The target is a PBP-family phospholipid-binding protein from Bacteroidota, possibly a single domain of it.

Target sequence: MPFFIFESMKNFKVTSTSLESQMSNRQVFNDFGLSGDNLSPELSLTGVPEGTGSFVIICHDADAPTPSGWWHWCAFNIPATCLEIEEGGTNLPNTVVETKNDFGSYGYGGACPPPGHGDHAYTFTVYAIKEAHLDLDKDTTPAMVMFMIKDSVLAKASLVSYFGR

Starting minibinder: QALRRRYPANLSSEEFRAEVERLIAILERHRRLKSARKLIEYLRNVLANEADLETPPERVEFLEYIEWMVEAILAK

A model of the two together, with the target as the first chain:
């Protein structure tokens, strides 16, 4: 393999001390009959591509029986120097924009599958994008954020956690 | 008016829209609840873009999901 090909195969990775295959109560929603802690997971990033200007974080439930699944979290303008995001997002700088989730609140809304529906897969994806700043506001929808960055993504990494009741 | 309903297997787009409006009307009577106002906003956006629910089973599953959310809101 040419040396350039090995560098392009270098993996952007996300890990979490919060997320296991079975979601803990810490990431579960705190309404609709659920008493979870409603905390975004800790996320740690390695292998960040050269030229990364910022990160975008999405949490999405594609198993929800809705037109677009259920958008649980969308945060953007996360500085490229921010390689560790604490549980609950407590270390996110003020430049970070968190949009409305599908519960109608800004930031993270925890897992909330309907009773008897079985486990839903909650996918946490971090996108490394070229732009250091997106000129979008907190009322931009997660779907529109994803549309606006589709040609800017240098790499992405995901973790999946399951919860059902 | 009863919250939970049994939907026909061949729920049409017109019937789907009417059922979403019924759920909105229930939530409108409870607007003092923040979660009710937020779900109304969500449902109005769905009605504006309902093209993504193409089949009767998808429409029924959606309505049952929303009925559960409405029930949970009203239990508060």
């Amino acid at each position: 393999m040419p040396f350039f090909i090995f560098e392009s195969m270098k993996n952007f990775k996300v890990t979490s001390t919060s997320l296991e295959s079975q979601m803990s109560n810490r990431q579960v929603f705190n309404d609709f009959g659920l008493s979870g802690d409603n905390l975004s997971p800790e996320l740690s990033l390695t292998g960040v591509p050269e030229g990364t200007g910022s990160f975008v974080i999405i949490c999405h439930d594609a198993d929800a029986p809705t037109p677009s699944g259920w958008w649980h979290w969308c945060a953007f303008n996360i500085p490229a120097t921010c390689l560790e995001i604490e549980e609950g997002g407590t270390n996110l700088p003020n430049t970070v924009v968190e949009t409305k989730n599908d519960f109608g609140s800004y930031g993270y809304g925890g897992a909330c599958p309907p009773p008897g529906h079985g486990d839903h897969a909650y996918t946490f994806t971090v996108y490394a994008i070229k732009e250091a700043h997106l000129d979008l506001d907190k009322d931009t929808t997660p779907a529109m954020v994803m549309f606006m960055i589709k040609d800017s993504v240098l790499a992405k990494a995901s973790l999946v956690s399951y919860f059902g009741r | 008016q009863a919250l939970r309903r049994r939907y026909p297997a061949n729920l049409s787009s017109e019937e789907f829209r009417a059922e979403v409006e019924r759920l909105i009307a229930i939530l409108e009577r409870h607007r003092r609840l923040k979660s009710a106002r937020k779900l109304i906003e969500y449902l109005r956006n769905v009605l504006a873009n309902e093209a993504d629910l193409e089949t009767p089973p998808e429409r029924v599953e959606f309505l049952e999901y929303i009925e559960w959310m409405v029930e949970a809101i009203l239990a508060k």

Nothing here is assayed; all structures and effects on binding are model predictions.

The first candidate is Tyr42→Phe + Leu53→Asn + Glu61→Lys + Phe62→Leu, and its predicted affinity is far lower than that of the starting design, the initial reference. Originally, binder Tyr42 rests against target Trp70 and Asp102, while the other replaced residues cover the target's Pro65–Thr66–Pro67 loop. The candidate has no reliable binding pose, and no single replacement can be blamed.

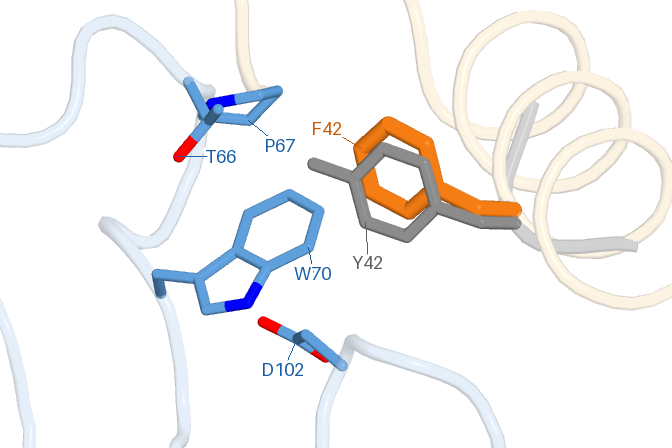
Tyr42→Phe overlaid on the reference pose near target Trp70 and Asp102, with the old side chain gray, the new one orange and target residues blue. The close-ups each come from a single predicted structure, whose polar contacts are dashed; the description keeps to bonds found in a majority of the models.

Ile73→Ala underperforms in silico. Alanine on binder helix 3 still touches target Phe32, and binder Leu39, Trp68 and Met69 pick up contacts. These apparently do not make up for the smaller nonpolar surface offered to the ring.

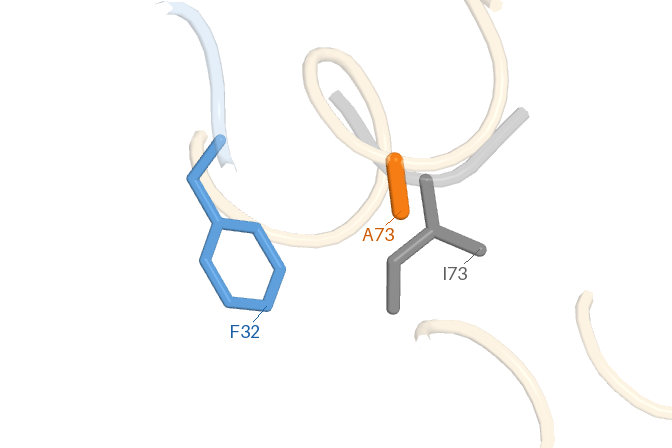
Ile73→Ala beside target Phe32.

With Trp68→Leu, the design is expected to be a much weaker binder. In the reference, this helix 3 tryptophan spans target Phe32, Cys112, Pro114, Pro115 and Arg165; with leucine, no convincing complex forms. Flat indole rings stack well against prolines, and leucine is probably too small to bridge this patch.

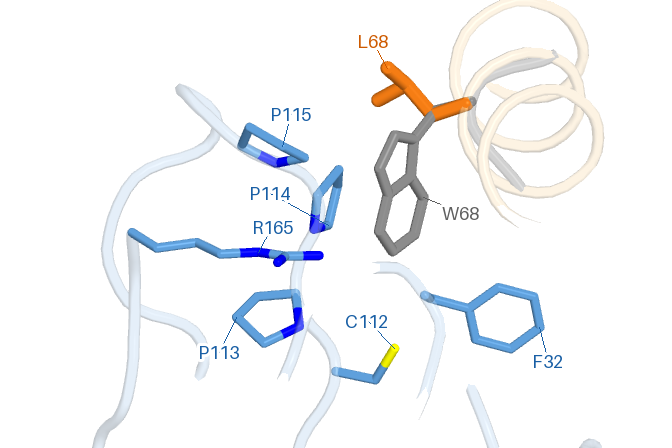
Trp68→Leu overlaid on the reference pose, with target Phe32, Cys112 to Pro115 and Arg165.

Glu61→Ser + Tyr65→Ser + Met69→Ala + Ile73→Val gives far lower predicted affinity. These helix 3 side chains normally cover target Pro65, Thr66, Trp70, Pro114 and Phe32, with Tyr65 reaching the most widely. Shrinking them together likely strips away too much packing surface, and the pose becomes uncertain.

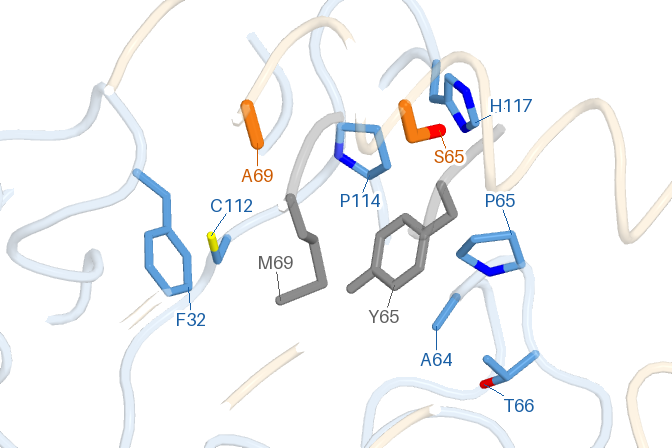
Tyr65→Ser and Met69→Ala near target Phe32, Pro65, Thr66 and Pro114.

Glu61→Asn is expected to be a weaker binder. Glutamate lies against target Pro65, which the shorter asparagine only grazes, and binder Tyr42 loses its contact with target Asp102. Asparagine's poor fit to helices may also contribute.

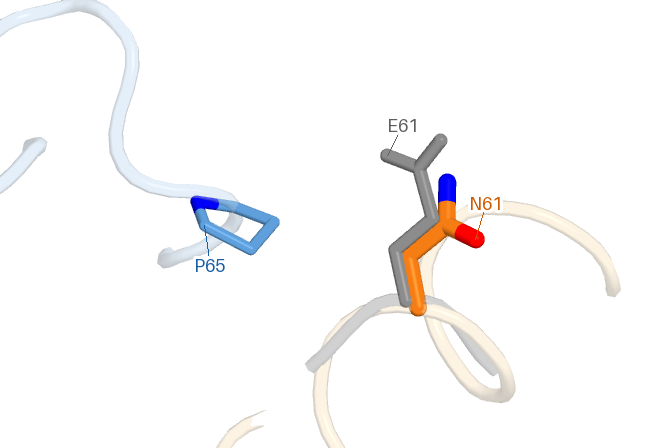
Glu61→Asn beside target Pro65.

Leu23→Phe + Lys38→Asn + Asp52→Gly + Leu53→Asp underperforms badly in silico. Binder Leu23 and Asp52 have no lasting target contact, but Lys38 lies along target Phe103 and Gly104 and hydrogen-bonds to Ser105, and Leu53 covers target Pro67. Aspartate is a poor partner for a proline ring, though without a dependable pose the cause stays open.

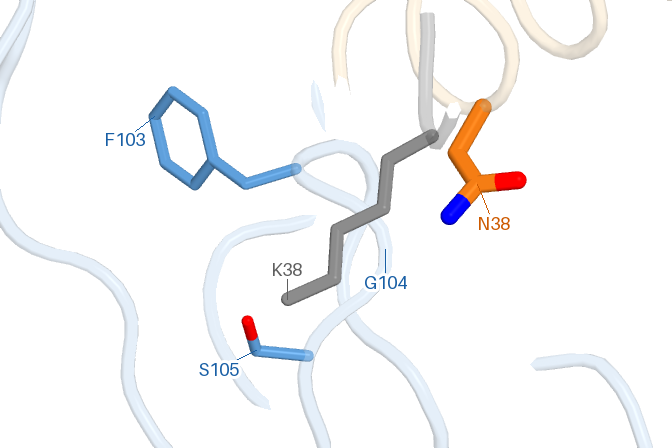
Lys38→Asn overlaid on the reference pose near target Phe103, Gly104 and Ser105.

Predicted affinity is far lower for Lys38→Glu alone. No trustworthy pose remains to show what becomes of the lysine's contacts with target Phe103 to Ser105. The charge reversal on helix 2 may be unwelcome near a loop that carries target Asp102.

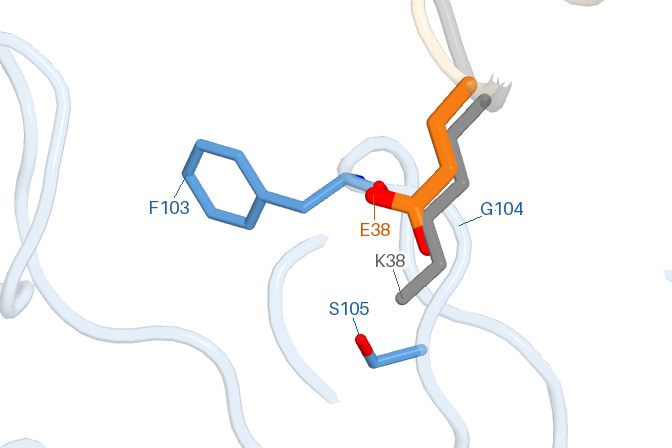
Lys38→Glu with target Phe103, Gly104 and Ser105.

Lys38→Asn + Glu41→Ala + Leu53→Ala + Tyr65→Arg is expected to be a far weaker binder. It removes binder Glu41's salt bridge to target Lys100, trims the side chains facing target Phe103 and Pro67, and substitutes a charge for the ring against target Trp70 and Pro114. Any of these could explain why it fails to dock convincingly.

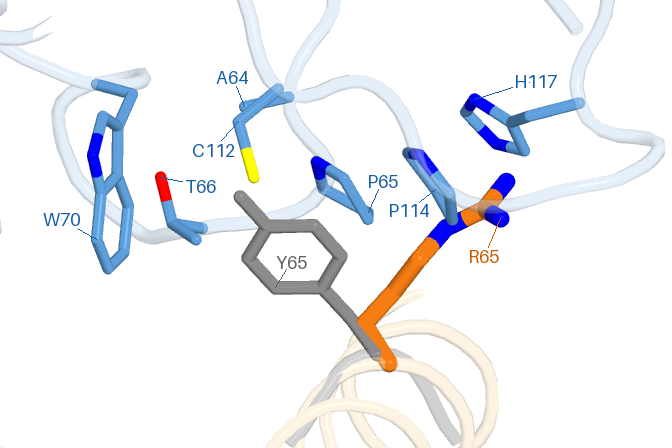
Tyr65→Arg overlaid on the reference pose near target Pro65, Thr66, Trp70 and Pro114.

Tyr42→Arg underperforms by a wide margin in silico. Arginine could in principle pair with target Asp102, yet no well-defined complex emerges. This suggests that the helix 2 tyrosine's packing against target Trp70 and Asp102 is worth more than a complementary charge.

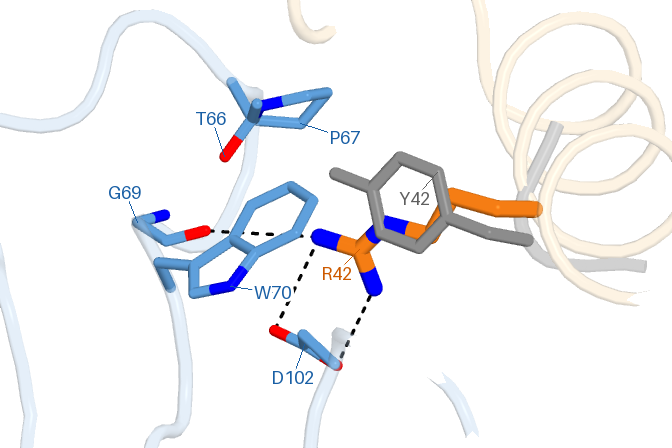
Tyr42→Arg near target Thr66, Pro67, Trp70 and Asp102.

For Leu33→Asp, predicted affinity is far higher, and this candidate becomes the reference. The leucine, in the loop before helix 2, makes no steady target contact, and the aspartate sits near the like-charged target Asp31, so its own contacts do not explain the gain. Nearby, however, binder Ser35 now hydrogen-bonds to Asp31 and packs against target Phe32. Aspartate often caps the start of a helix and may hold this segment in a better position.

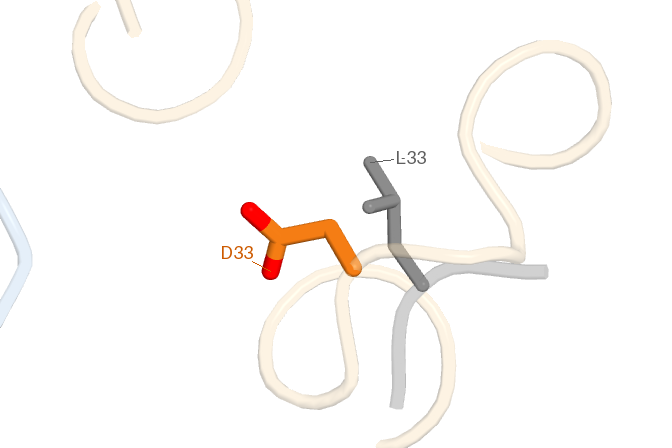
Leu33→Asp, with no target residue close enough to be drawn.

Lys38→Gly outperforms the new reference in silico and is carried forward. The hydrogen bond from this position to target Ser105 disappears, and glycine only brushes target Phe103 and Gly104. Lost contacts cannot account for an improvement. Possibly, with binder Asp33 present, the helix settles better without a long side chain here, while glycine avoids the negative charge that glutamate brings.

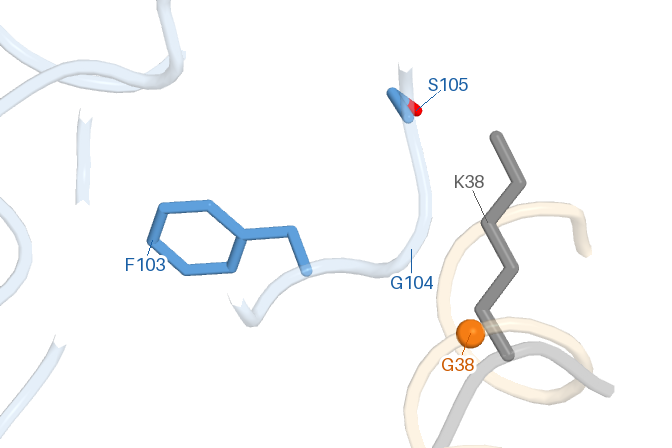
Lys38→Gly beside target Phe103, Gly104 and Ser105.

Ser12→Thr + Glu28→Arg + Glu61→Ala + Tyr65→Phe leaves predicted affinity about level, so the reference stands. Binder positions 12 and 28 stay clear of the target, and Ala61 hardly reaches target Pro65. Phe65 keeps the tyrosine's contacts and adds target Ala64. The hydroxyl seems dispensable, as does a long side chain at 61, although opposing effects could be cancelling.

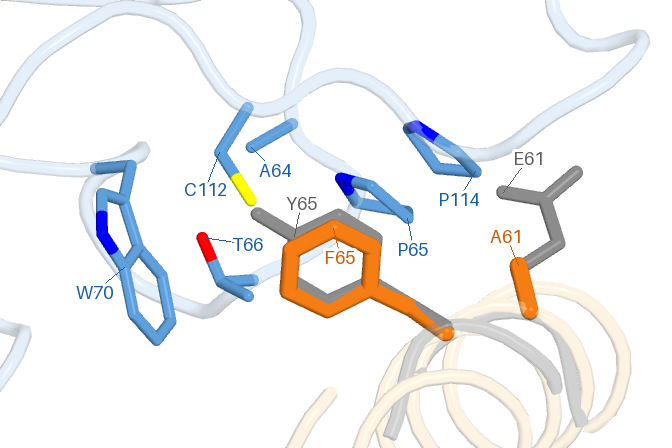
Tyr65→Phe and Glu61→Ala near target Ala64, Pro65, Thr66, Trp70 and Pro114.

Ala72→Glu performs about the same as the reference in silico and is not kept. Both residues lean on target Phe32 from late in helix 3, and the added carboxylate finds no new partner.

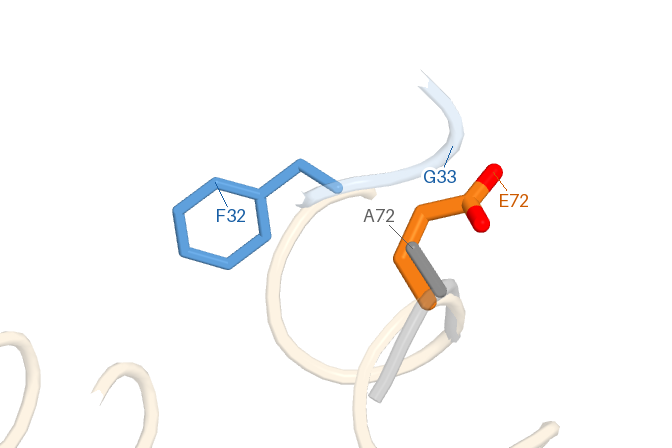
Ala72→Glu near target Phe32 and Gly33.

Val46→Phe + Glu54→Leu + Tyr65→Phe + Ala72→Glu is expected to be a stronger binder and takes over as the reference. Binder positions 46 and 54, previously without steady contacts, now both pack against target Pro67. Binder Glu50 joins them and hydrogen-bonds to target Ser68. Phe65 preserves the tyrosine's packing, and Glu72 hydrogen-bonds to the backbone of target Gly33, while binder Phe62 lets go of Pro67 and Trp68 of target Arg165. Since the replacements at 65 and 72 appeared in neutral candidates, the nonpolar enclosure of Pro67 is a plausible source of the gain, but no candidate isolates it.

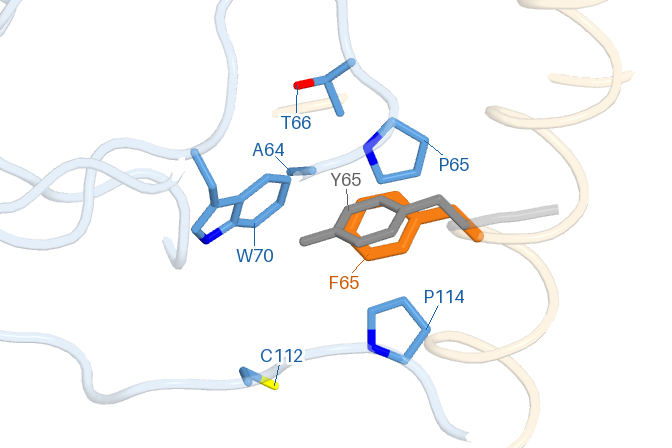
Tyr65→Phe among target Ala64, Pro65, Thr66, Trp70 and Pro114.

Predicted affinity is lower with Ser35→Asn + Tyr42→Trp + Leu54→Gln + Glu72→Phe. Binder Asn35 keeps the hydrogen bond to target Asp31, Trp42 adds one to target Asp102, and Phe72 reaches target Pro115 but gives up the Gly33 backbone bond. Meanwhile Gln54 leaves target Pro67, and binder Glu50 loses both Pro67 and Ser68. Those losses may outweigh the additions, even though binder Phe62 returns to the proline.

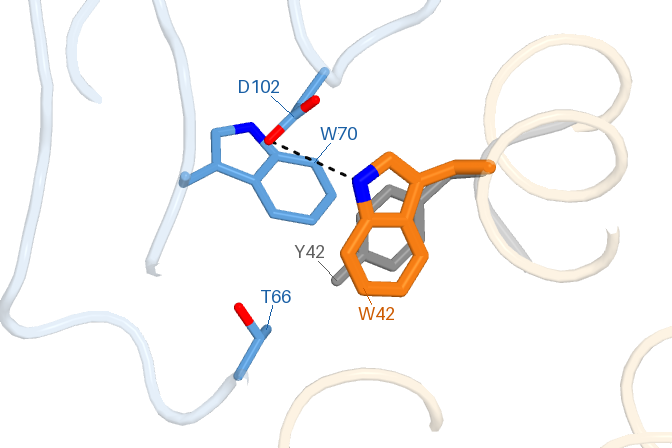
Tyr42→Trp with target Thr66, Trp70 and Asp102.

Leu39→Ile + Tyr42→Leu + Leu54→Phe + Glu72→Lys underperforms heavily in silico. Binder Ile39 meets target Phe32, where leucine only skimmed Phe103. Leu42 still touches target Trp70 and Asp102, but without an aromatic face, and Lys72 lacks the bond to target Gly33. Phe54 stays on target Pro67, yet binder Phe46 and Glu50 come away from that loop, perhaps crowded out by the larger ring. The individual effects cannot be separated.

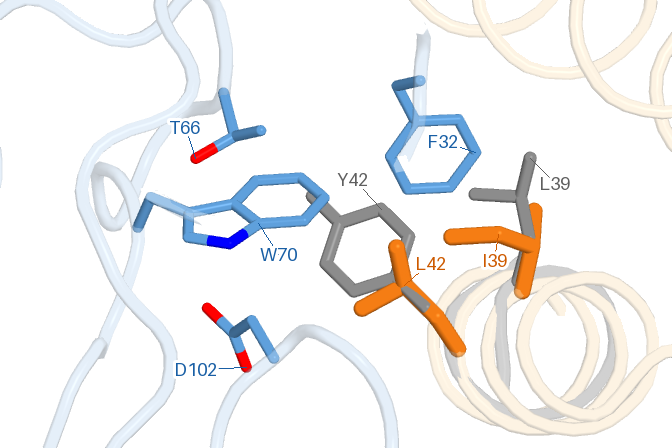
Tyr42→Leu and Leu39→Ile near target Phe32, Thr66, Trp70 and Asp102.

The best design overall is the last reference, carrying Leu33→Asp + Lys38→Gly + Val46→Phe + Glu54→Leu + Tyr65→Phe + Ala72→Glu. Its interface is confidently modelled, and its predicted affinity is far higher than at the start.

Final sequence: QALRRRYPANLSSEEFRAEVERLIAILERHRRDKSARGLIEYLRNFLANEADLLTPPERVEFLEFIEWMVEEILAK

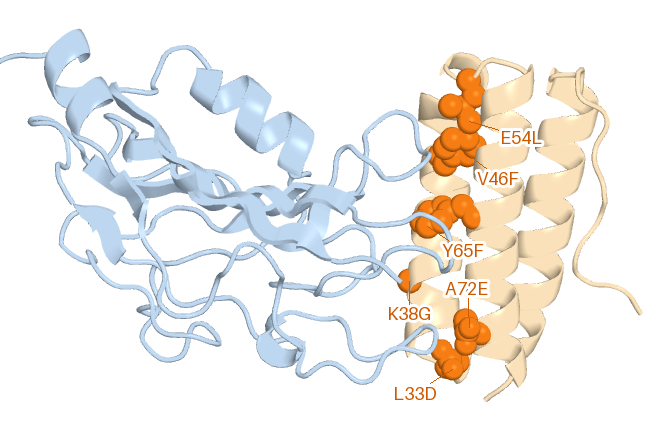
The final complex, with the target pale blue, the binder pale orange and side chains that differ from the start as orange spheres.

For this target, the predictions favor a broad nonpolar face over its exposed prolines and aromatic rings. On the binder, that means tryptophan at 68 against target Phe32, Pro114 and Pro115, tyrosine at 42 against target Trp70, and phenylalanine or tyrosine at 65 between target Pro65 and Pro114. Binder Met69 and Ile73 complete the cover of Phe32. Binder Phe46, Leu53 and Leu54 surround target Pro67, with Phe62 on Thr66, though these are supported only as a group.

At the edges, the predictions favor aspartate at binder 33 and, alongside it, glycine at 38. The modelled polar links run from binder Ser35 and Lys76 to target Asp31, Lys34 to Ser105, Glu41 to Lys100, Glu50 to Ser68 and Glu72 to the Gly33 backbone, none of them shown to be essential alone. The predictions argue against shrinking binder Trp68 or Ile73, and against arginine at 42, glutamate at 38 or asparagine at 61. Combinations that thin the helix 3 face or loosen the hold on target Pro67 also fare poorly, even when they add contacts elsewhere.